Nanobody variants against a Bacillota thiazole biosynthesis protein

The starting design was a 123-residue nanobody that rested its CDR2 and CDR3 loops on the target, a 4-methyl-5(B-hydroxyethyl)-thiazole monophosphate biosynthesis protein from Bacillota. The structures and binding effects described here, however plausible, were computed and not measured.

Target sequence: MAKVLAFLADGLEDVEALAVIDLLRRARVETTTVSIKDDNLVTTSHGVMLHADKKFDEINFDEYDVLFLPGGGVGTENLFNCEKLKEKILEFDKAGKTLAAICAAPSVFGRMGLLKGKKATCYPGFEEQLLGATPTGERVVTDGNYITSKGMGTAIDLGLELIKVLVSEEKSEEIAKQVQYK

Starting nanobody: EVQLVESGGGLVKPGGSLRLSCAASGFTISDDVMAWFRQAPGKEREFVSAIIWGDLTYYADSVKGRFTISRDNAKNSLYLQMNSLRAEDTAVYYCARDDFNLGFTLTKFYGYWGQGTLVTVSS

The two are predicted to dock like this:
């Protein structure tokens, strides 16, 4: 079963993070929340305090298959300015492991040049930061090992796409019904 | 009517300090994403600093450690304390408001702007 790292930074988008984490855990996909701070306590862009499961330095990255970046304006900039996270993003990319992001956070991959030649989506207005990509404007885009989504209103779509890719289409449809999405 | 009025700009020597103020009217500043941007002659307007919910702050790399954004909810005002000023900090500084609390650093996401206050850092 695939194992997921969800990275939490101050200023992250509340719903984008929690909806994806919730859906993955309903599907019994092991999902570990990781603070990029030297503190497990993270404050969302709308003032919710979250306690991450682990700090960055406590992670054995070789055990994980998916790197997920929630959005948020300040949150995305904090993720992008974390050099040790960007090193791991490059390692996941080179290993062909799954890289997921939503809202402004696809621009982390885009600004690193990792989306060249790929289709992707993002929060409207961030398309130029998807360097070399074809921004589709779709709610969720899967291209190779990259999965991107538009924003808070598409967070459930992203969680269900991740379940589809990591488990099965049947499981994704089952979870969608269980959470009353369909 | 939403209005933002910057003040506190002026001429200062390299290494000096200035405190910029932005008086807000027509809304309550306490819960909104507020930001400072600047525009040097011949350049595009660029992000300087933002303050979001819970007084979380963010800074452009070029000013981090030298500038401090803050707000005073009782005075409905936003501030930018600028220390260790350099010639490259010379610009018109703008206060901006993000009505949707998106927290983004790009100018296109800010709907309300002040008139700007000029900061000149020169020997």
């Amino acid at each position: 079963m695939a194992k997921v790292l969800a990275f939490l930074a101050d200023g992250l988008e509340d719903v984008e993070a929690l909806a994806v984490i919730d859906l993955l855990r309903r599907a019994r996909v092991e999902t570990t929340t990781v603070s990029i701070k030297d503190d497990n306590l993270v404050t969302t862009s709308h003032g919710v305090m979250l306690h991450a499961d682990k700090k960055f330095d406590e992670i054995n990255f070789d055990e994980y298959d998916v790197l997920f970046l929630p959005g948020g304006g300040v949150g995305t900039e904090n993720l992008f300015n974390c050099e040790k996270l960007k090193e791991k993003i490059l390692e996941f990319d080179k290993a062909g492991k799954t890289l997921a992001a939503i809202c402004a956070a696809p621009s982390v991959f885009g600004r690193m040049g990792l989306l060249k030649g790929k289709k992707a989506t993002c929060y409207p207005g961030f398309e130029e930061q998807l360097l070399g990509a074809t921004p589709t404007g779709e709610r969720v885009v899967t291209d190779g090992n990259y999965i991107t989504s538009k924003g808070m209103g598409t967070a459930i779509d992203l969680g269900l796409e991740l379940i589809k890719v990591l488990v099965s289409e049947e499981k994704s449809e089952e979870i969608a019904k269980q959470v009353q999405y369909k | 009517e939403v209005q933002l009025v910057e003040s506190g700009g002026g001429l200062v020597k390299p290494g000096g300090s200035l405190r910029l103020s932005c008086a807000a009217s027509g809304f309550t500043i306490s819960d909104d994403v507020m930001a400072w941007f600047r525009q040097a002659p011949g350049k595009e307007r660029e992000f300087v600093s933002a303050i979001i919910w819970g007084d979380l702050t963010y800074y452009a790399d070029s000013v981090k450690g030298r500038f401090t954004i803050s707000r005073d909810n009782a005075k409905n005002s936003l501030y930018l304390q600028m220390n260790s000023l350099r010639a490259e900090d010379t610009a018109v500084y703008y206060c901006a408001r993000d009505d949707f609390n998106l927290g983004f650093t790009l100018t296109k996401f800010y709907g309300y702007w002040g008139q700007g206050t000029l900061v000149t850092v020169s020997s």

Numbering is sequential along each chain and follows no antibody scheme. CDR2 lay against target Asp10, His46 and Gly47 and the helical residues Val74, Glu77 and Asn81. CDR3 met the target around Gly73 and along the loop carrying Tyr123, Gly125 and Phe126. Every substitution was made in the best nanobody so far, called the incumbent.

Round 1 put tryptophan in place of Phe109, which lay against target Tyr123 and Phe126. The variant ranked worse. It could not be placed reliably, perhaps because the larger ring did not fit there.

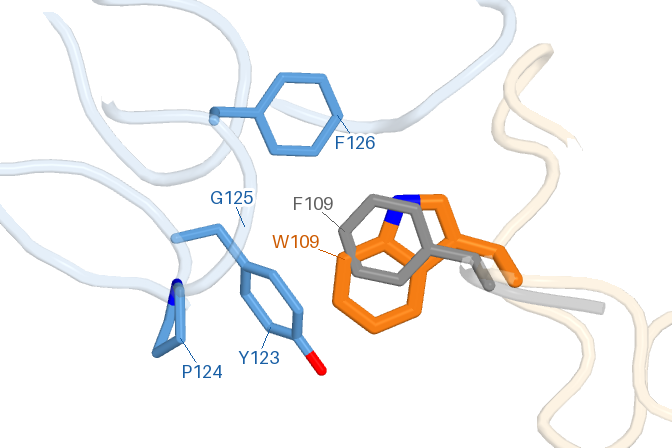
Tryptophan (orange) in place of Phe109 (gray), with target Tyr123 through Phe126 in blue. These views use one predicted model apiece and draw its polar contacts as dashes; the discussion ignores those that don't recur across predictions.

Round 2 tried tyrosine in place of Lys108, which touched target Gly125 and hydrogen-bonded to its backbone. Predicted binding was weaker. No dependable pose emerged; a rigid ring may reach that backbone less easily than flexible lysine.

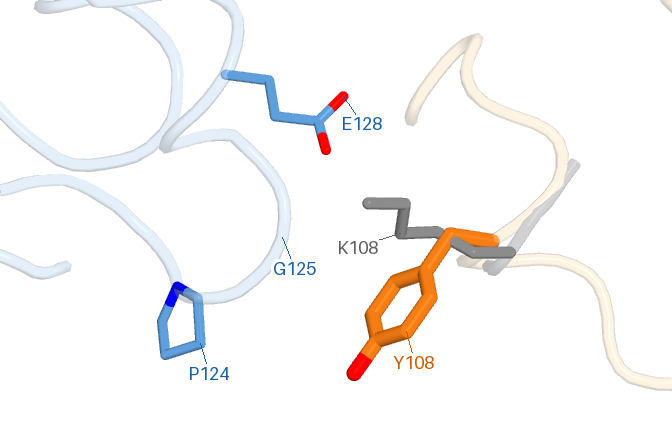
Tyrosine in place of Lys108, near target Pro124, Gly125 and Glu128.

Round 3 set histidine in place of Leu102, a neighbor of target Tyr123. The ranking hardly moved, and leucine stayed. Histidine kept the contact and added a hydrogen bond to that tyrosine, which may only have repaid the cost of burying a polar group.

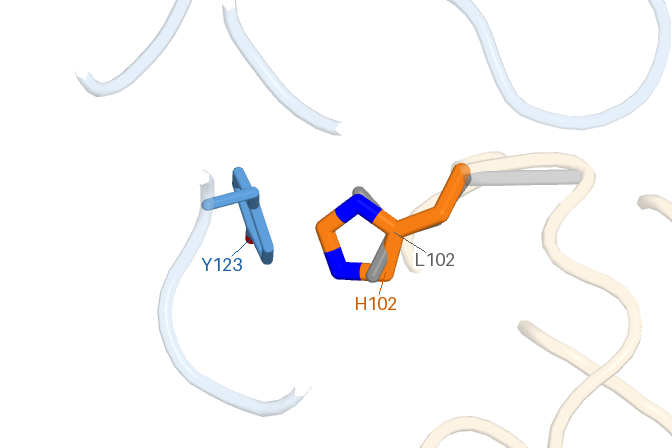
Histidine in place of Leu102, beside target Tyr123.

Round 4 combined phenylalanine in place of Trp53 with alanine in place of Phe104. Trp53 had touched target His46 and Gly47, while Phe104 sat among target Gly72, Gly73, Cys103, Ala104, Tyr123 and Phe126. The pair gave a predicted gain and became the incumbent. Phe53 kept the tryptophan's partners, whereas the new alanine only grazed target Gly73 and Phe126. Binder Leu102 gained a backbone hydrogen bond with target Gly73 and contact with Phe126, possibly compensating for the missing ring. Neither substitution could be credited alone.

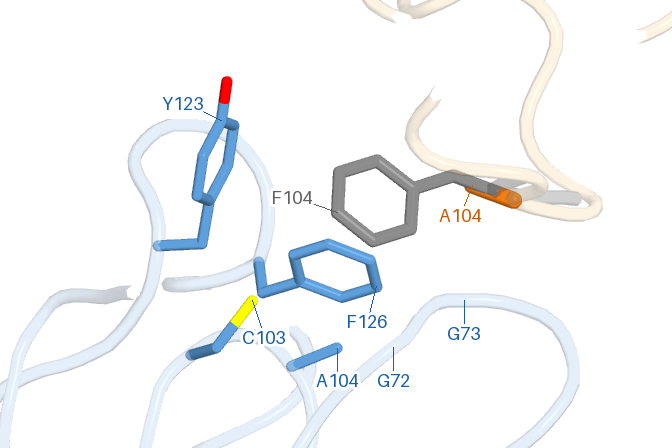
Alanine in place of binder Phe104, among target Gly73, Cys103, Tyr123 and Phe126.

Round 5 introduced glutamine in place of binder Ala104 and asparagine in place of Phe109. The alanine had brushed target Gly73 and Phe126, and the ring had covered target Tyr123, Gly125 and Phe126. The predicted loss was large. With no reliable pose, lost aromatic packing was a plausible but unproven cause.

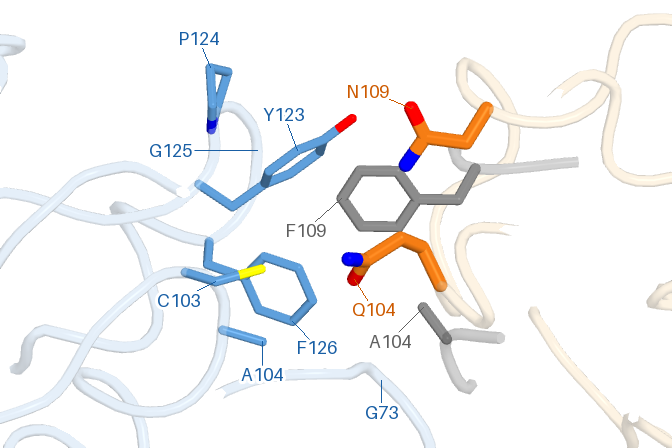
Asparagine in place of Phe109 and glutamine in place of binder Ala104, near target Gly73, Tyr123 and Phe126.

Round 6 placed leucine in place of Ile52, which rested on target Ser45 and Val74. It outperformed the incumbent in silico and was carried forward. Leucine kept both contacts, binder Phe53 traded target Gly47 for Ser45, and binder Asn101 gained a backbone hydrogen bond to target His46. Moving the side chain's branch point outward may have let the loops settle more closely.

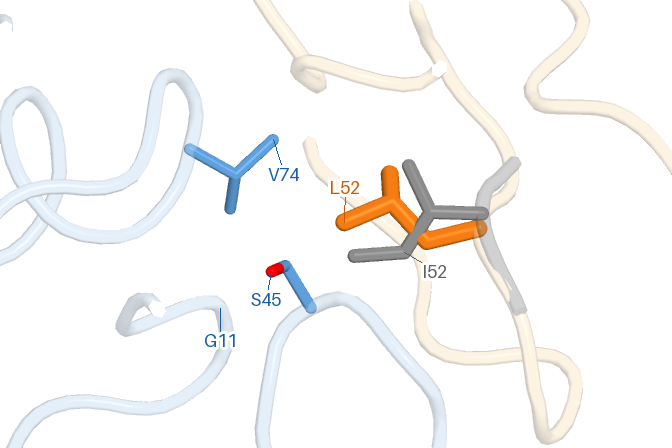
Leucine in place of Ile52, near target Gly11, Ser45 and Val74.

Round 7 tested asparagine in place of Tyr58 and phenylalanine in place of Gly103. The tyrosine had lain along target Val74, Glu77 and Asn78 and hydrogen-bonded to Asn81; the glycine had bonded backbone to backbone with target Val74. The variant ranked far worse and had no trustworthy pose. Lost helix coverage or crowding at the glycine could explain this.

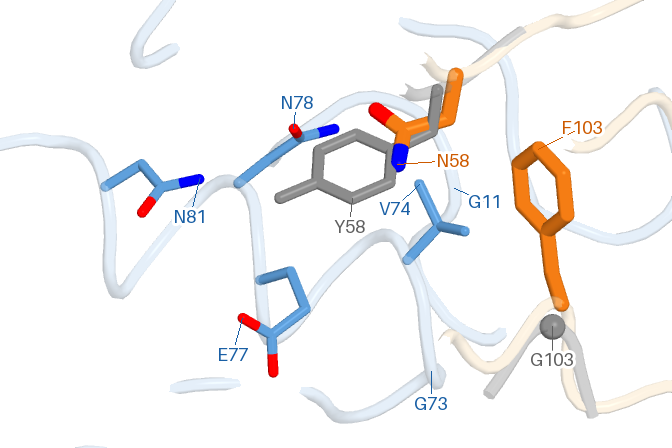
Phenylalanine in place of Gly103 and asparagine in place of Tyr58, near target Val74, Glu77 and Asn81.

In round 8, arginine stood in place of Leu106, which touched target Phe126. Predicted binding was about the same, so leucine remained. Arginine kept that contact, hydrogen-bonded to the backbone of target Gly125 and formed a salt bridge with Glu128, but binder Asn101 lost its bond to target His46. That loss, or the cost of stripping water from charges, may have offset the additions.

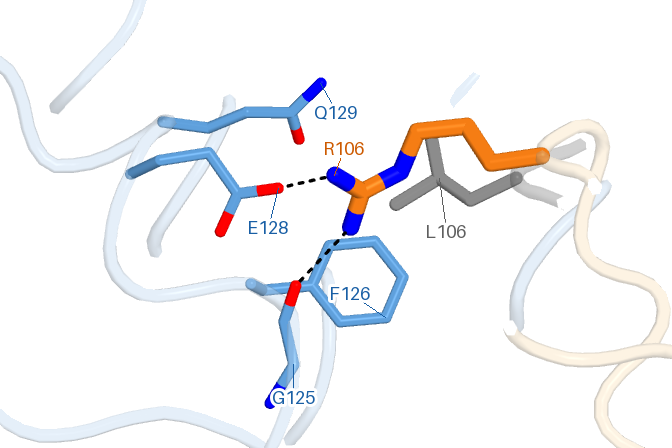
Arginine in place of Leu106, near target Gly125, Phe126 and Glu128.

Round 9 paired glutamine in place of binder Ala104, which grazed target Gly73 and Phe126, with arginine in place of Thr105, which just reached target Glu77. The result was far inferior by the score. No convincing complex was modelled, and the longer side chains may have lacked room.

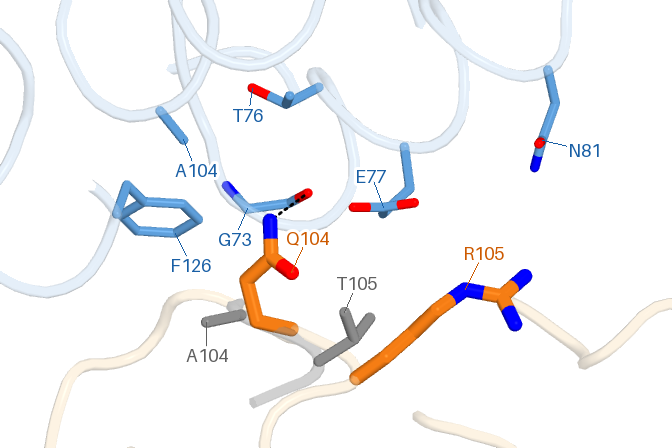
Glutamine in place of binder Ala104 and arginine in place of Thr105, near target Gly73, Glu77 and Phe126.

Round 10 used asparagine in place of Leu52 and leucine in place of Gly103. Leu52 had contacted target Ser45 and Val74, and the glycine had bonded to that valine's backbone. Predicted binding was much weaker, and the pose was uncertain. As in round 7, a side chain at binder position 103 may have obstructed the close backbone approach, though asparagine also removed a hydrophobic surface.

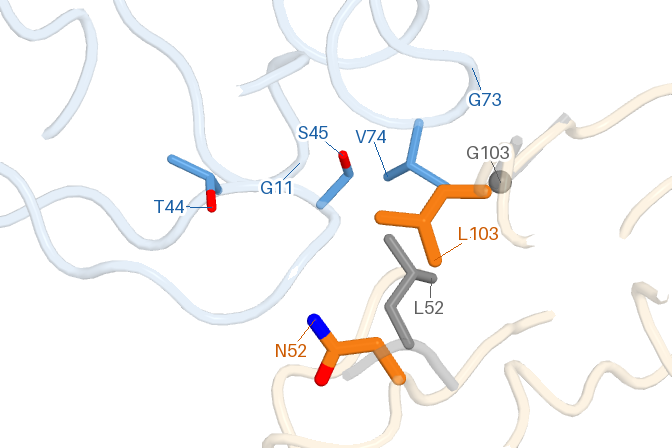
Leucine in place of Gly103 and asparagine in place of Leu52, near target Ser45, Gly73 and Val74.

Round 11 brought proline in place of Gly103, the backbone partner of target Val74, and leucine in place of Phe109, which covered target Tyr123, Gly125 and Phe126. A large predicted loss followed, without a reliable pose. Proline restricts the backbone and lacks an amide hydrogen, while leucine lacks a flat ring, so either could have been responsible.

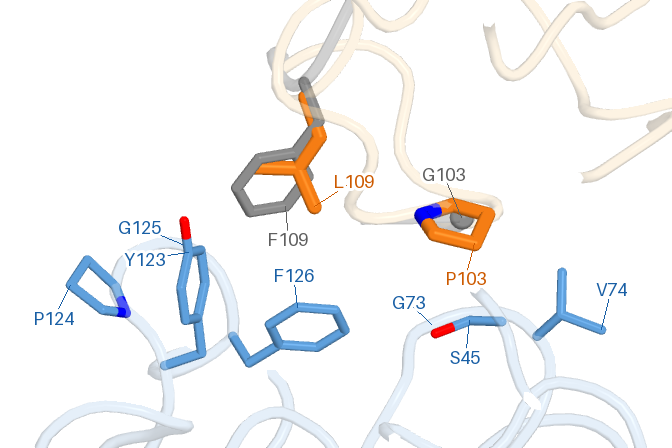
Leucine in place of Phe109 and proline in place of Gly103, near target Val74, Tyr123 and Phe126.

Round 12 tried proline alone in place of Phe109, against the same target loop. It ranked far worse. Although no pose could be trusted, this substitution sufficed for the loss, probably by removing the ring or distorting CDR3.

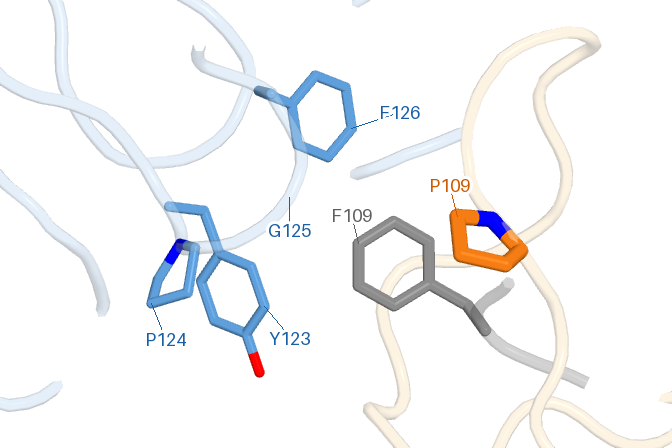
Proline in place of Phe109, beside target Tyr123 through Phe126.

Round 13 put aspartate in place of Leu56, which leaned on target Asp10, and tyrosine in place of Phe109, beside target Tyr123, Gly125 and Phe126. The variant underperformed heavily in silico and found no settled placement. Repulsion between the aspartates or a poorly accommodated hydroxyl might account for it.

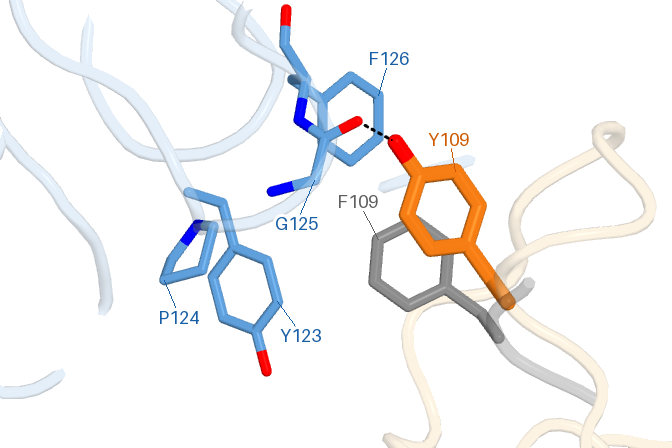
Tyrosine in place of Phe109, beside target Tyr123 through Phe126.

Round 14 combined tyrosine in place of Phe53, which touched target Ser45 and His46, with valine in place of Leu56, next to target Asp10. It ranked worse. Tyr53 met target His46 and Gly47, Val56 met target Asp10 and Thr43, and binder Asn101 lost its bond to His46. The pair may have undone the seating reached in round 6.

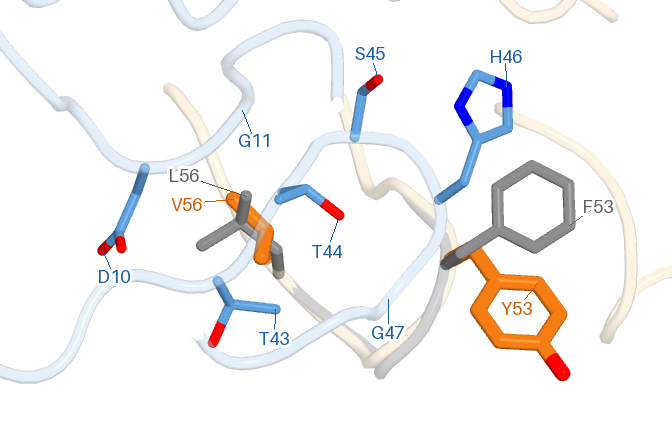
Tyrosine in place of Phe53 and valine in place of Leu56, near target Asp10, Thr43, His46 and Gly47.

Round 15 set tyrosine in place of Asp32, a CDR1 residue without lasting target contact, and phenylalanine in place of binder Ala104, which skimmed target Gly73 and Phe126. Predicted binding was stronger, and this became the incumbent. The restored ring nestled among target Gly72, Gly73, Cys103, Tyr123 and Phe126, while Tyr32 made no persistent contact. Binder Leu102 lost its bond with target Gly73, and binder Phe53 and Lys108 lost packing against target Ser45 and Gly125, respectively. The ring may have helped, but so might an indirect effect of Tyr32.

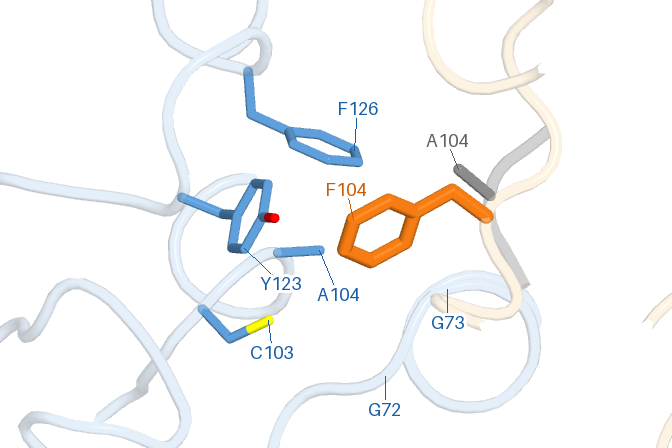
Phenylalanine in place of binder Ala104, among target Gly73, Cys103, Tyr123 and Phe126.

Round 16 tested glutamate in place of Asp98, which had no stable target partner, and serine in place of Phe104, in the site just described. The ranking was essentially level, and the incumbent stayed. Glu98 found no steady partner either, and serine only brushed target Gly73 and Phe126. Binder Leu102 regained its bond with target Gly73 and contact with Phe126, and binder Phe53 returned to target Ser45. As in round 4, neighbors seemed to compensate for a small residue.

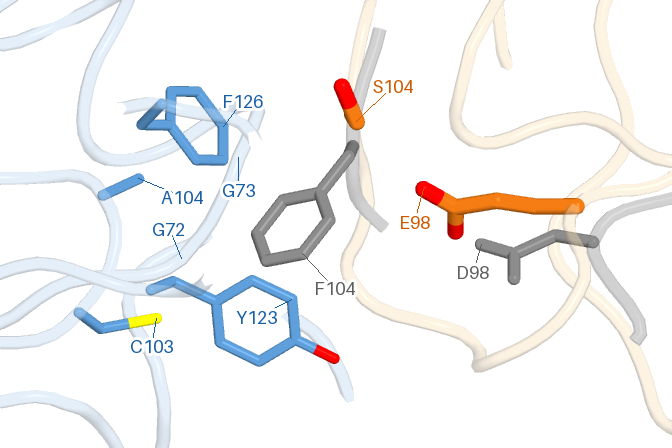
Serine in place of Phe104 and glutamate in place of Asp98, with target Gly73, Tyr123 and Phe126.

Round 17 introduced serine in place of Asn101, which made a backbone hydrogen bond to target His46. It was inferior by the score. The bond survived, binder Leu102 bonded with target Gly73, and binder Lys108 again lay against target Gly125, so the contacts did not explain the loss.

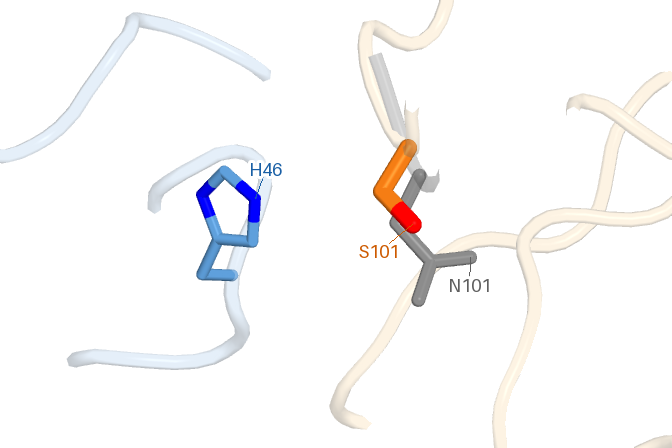
Serine in place of Asn101, beside target His46.

Round 18 paired glutamine in place of Phe53, which rested on target His46, with valine in place of Leu102, which rested on target Tyr123. The outcome was a predicted loss. Gln53 hydrogen-bonded to the histidine, while Val102 left the tyrosine and only skimmed target Ser45, Gly72 and Gly73. Binder Thr105 settled against target Glu77, but binder Asn101 lost its bond to target His46. The new contacts apparently did not repay those given up.

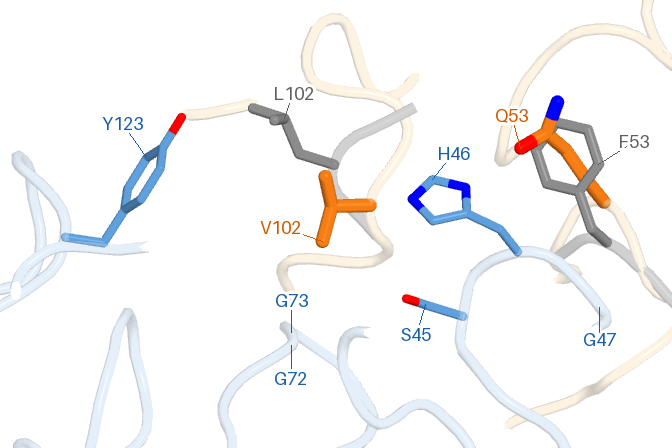
Glutamine in place of Phe53 and valine in place of Leu102, near target His46, Gly73 and Tyr123.

The best design overall came from round 15 and ranked far better than the start, with a confidently predicted interface. It carried tyrosine in place of Asp32, leucine in place of Ile52 and phenylalanine in place of Trp53.

Final nanobody: EVQLVESGGGLVKPGGSLRLSCAASGFTISDYVMAWFRQAPGKEREFVSAILFGDLTYYADSVKGRFTISRDNAKNSLYLQMNSLRAEDTAVYYCARDDFNLGFTLTKFYGYWGQGTLVTVSS

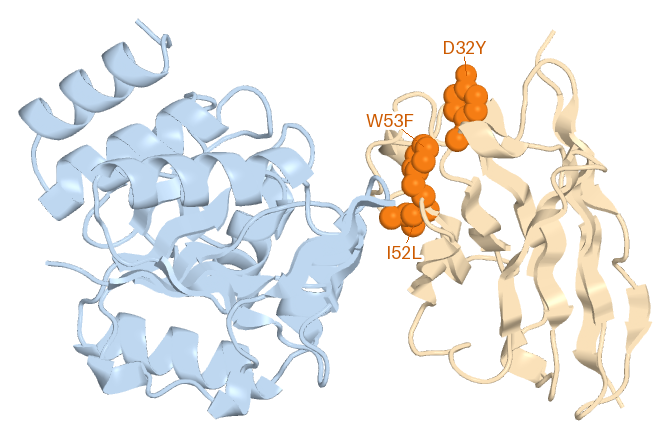
The final complex, with the target pale blue, the binder pale orange and side chains differing from the start as orange spheres.

The predictions favored hydrophobic packing supported by backbone hydrogen bonds. In CDR2, that meant Leu52 on target Ser45 and Val74, Phe53 on target His46, Leu56 on target Asp10, and Tyr58 along the target helix. In CDR3, they favored Asn101 near target His46, Gly103 against target Val74, Lys108 at target Gly125, and Phe109 on target Tyr123 and Phe126. Binder position 102 accepted leucine or histidine, and 106 leucine or arginine. Position 104 held phenylalanine in the best design, although variants with alanine or serine also held up.

The predictions argued most clearly against replacing binder Phe109, and also against tyrosine at 108 and serine at 101. Replacing Gly103, glutamine at 104, and small polar residues at 52, 56 or 58 also looked worth avoiding, though each was tried only alongside another substitution. Extra polar contacts did not by themselves bring a predicted gain.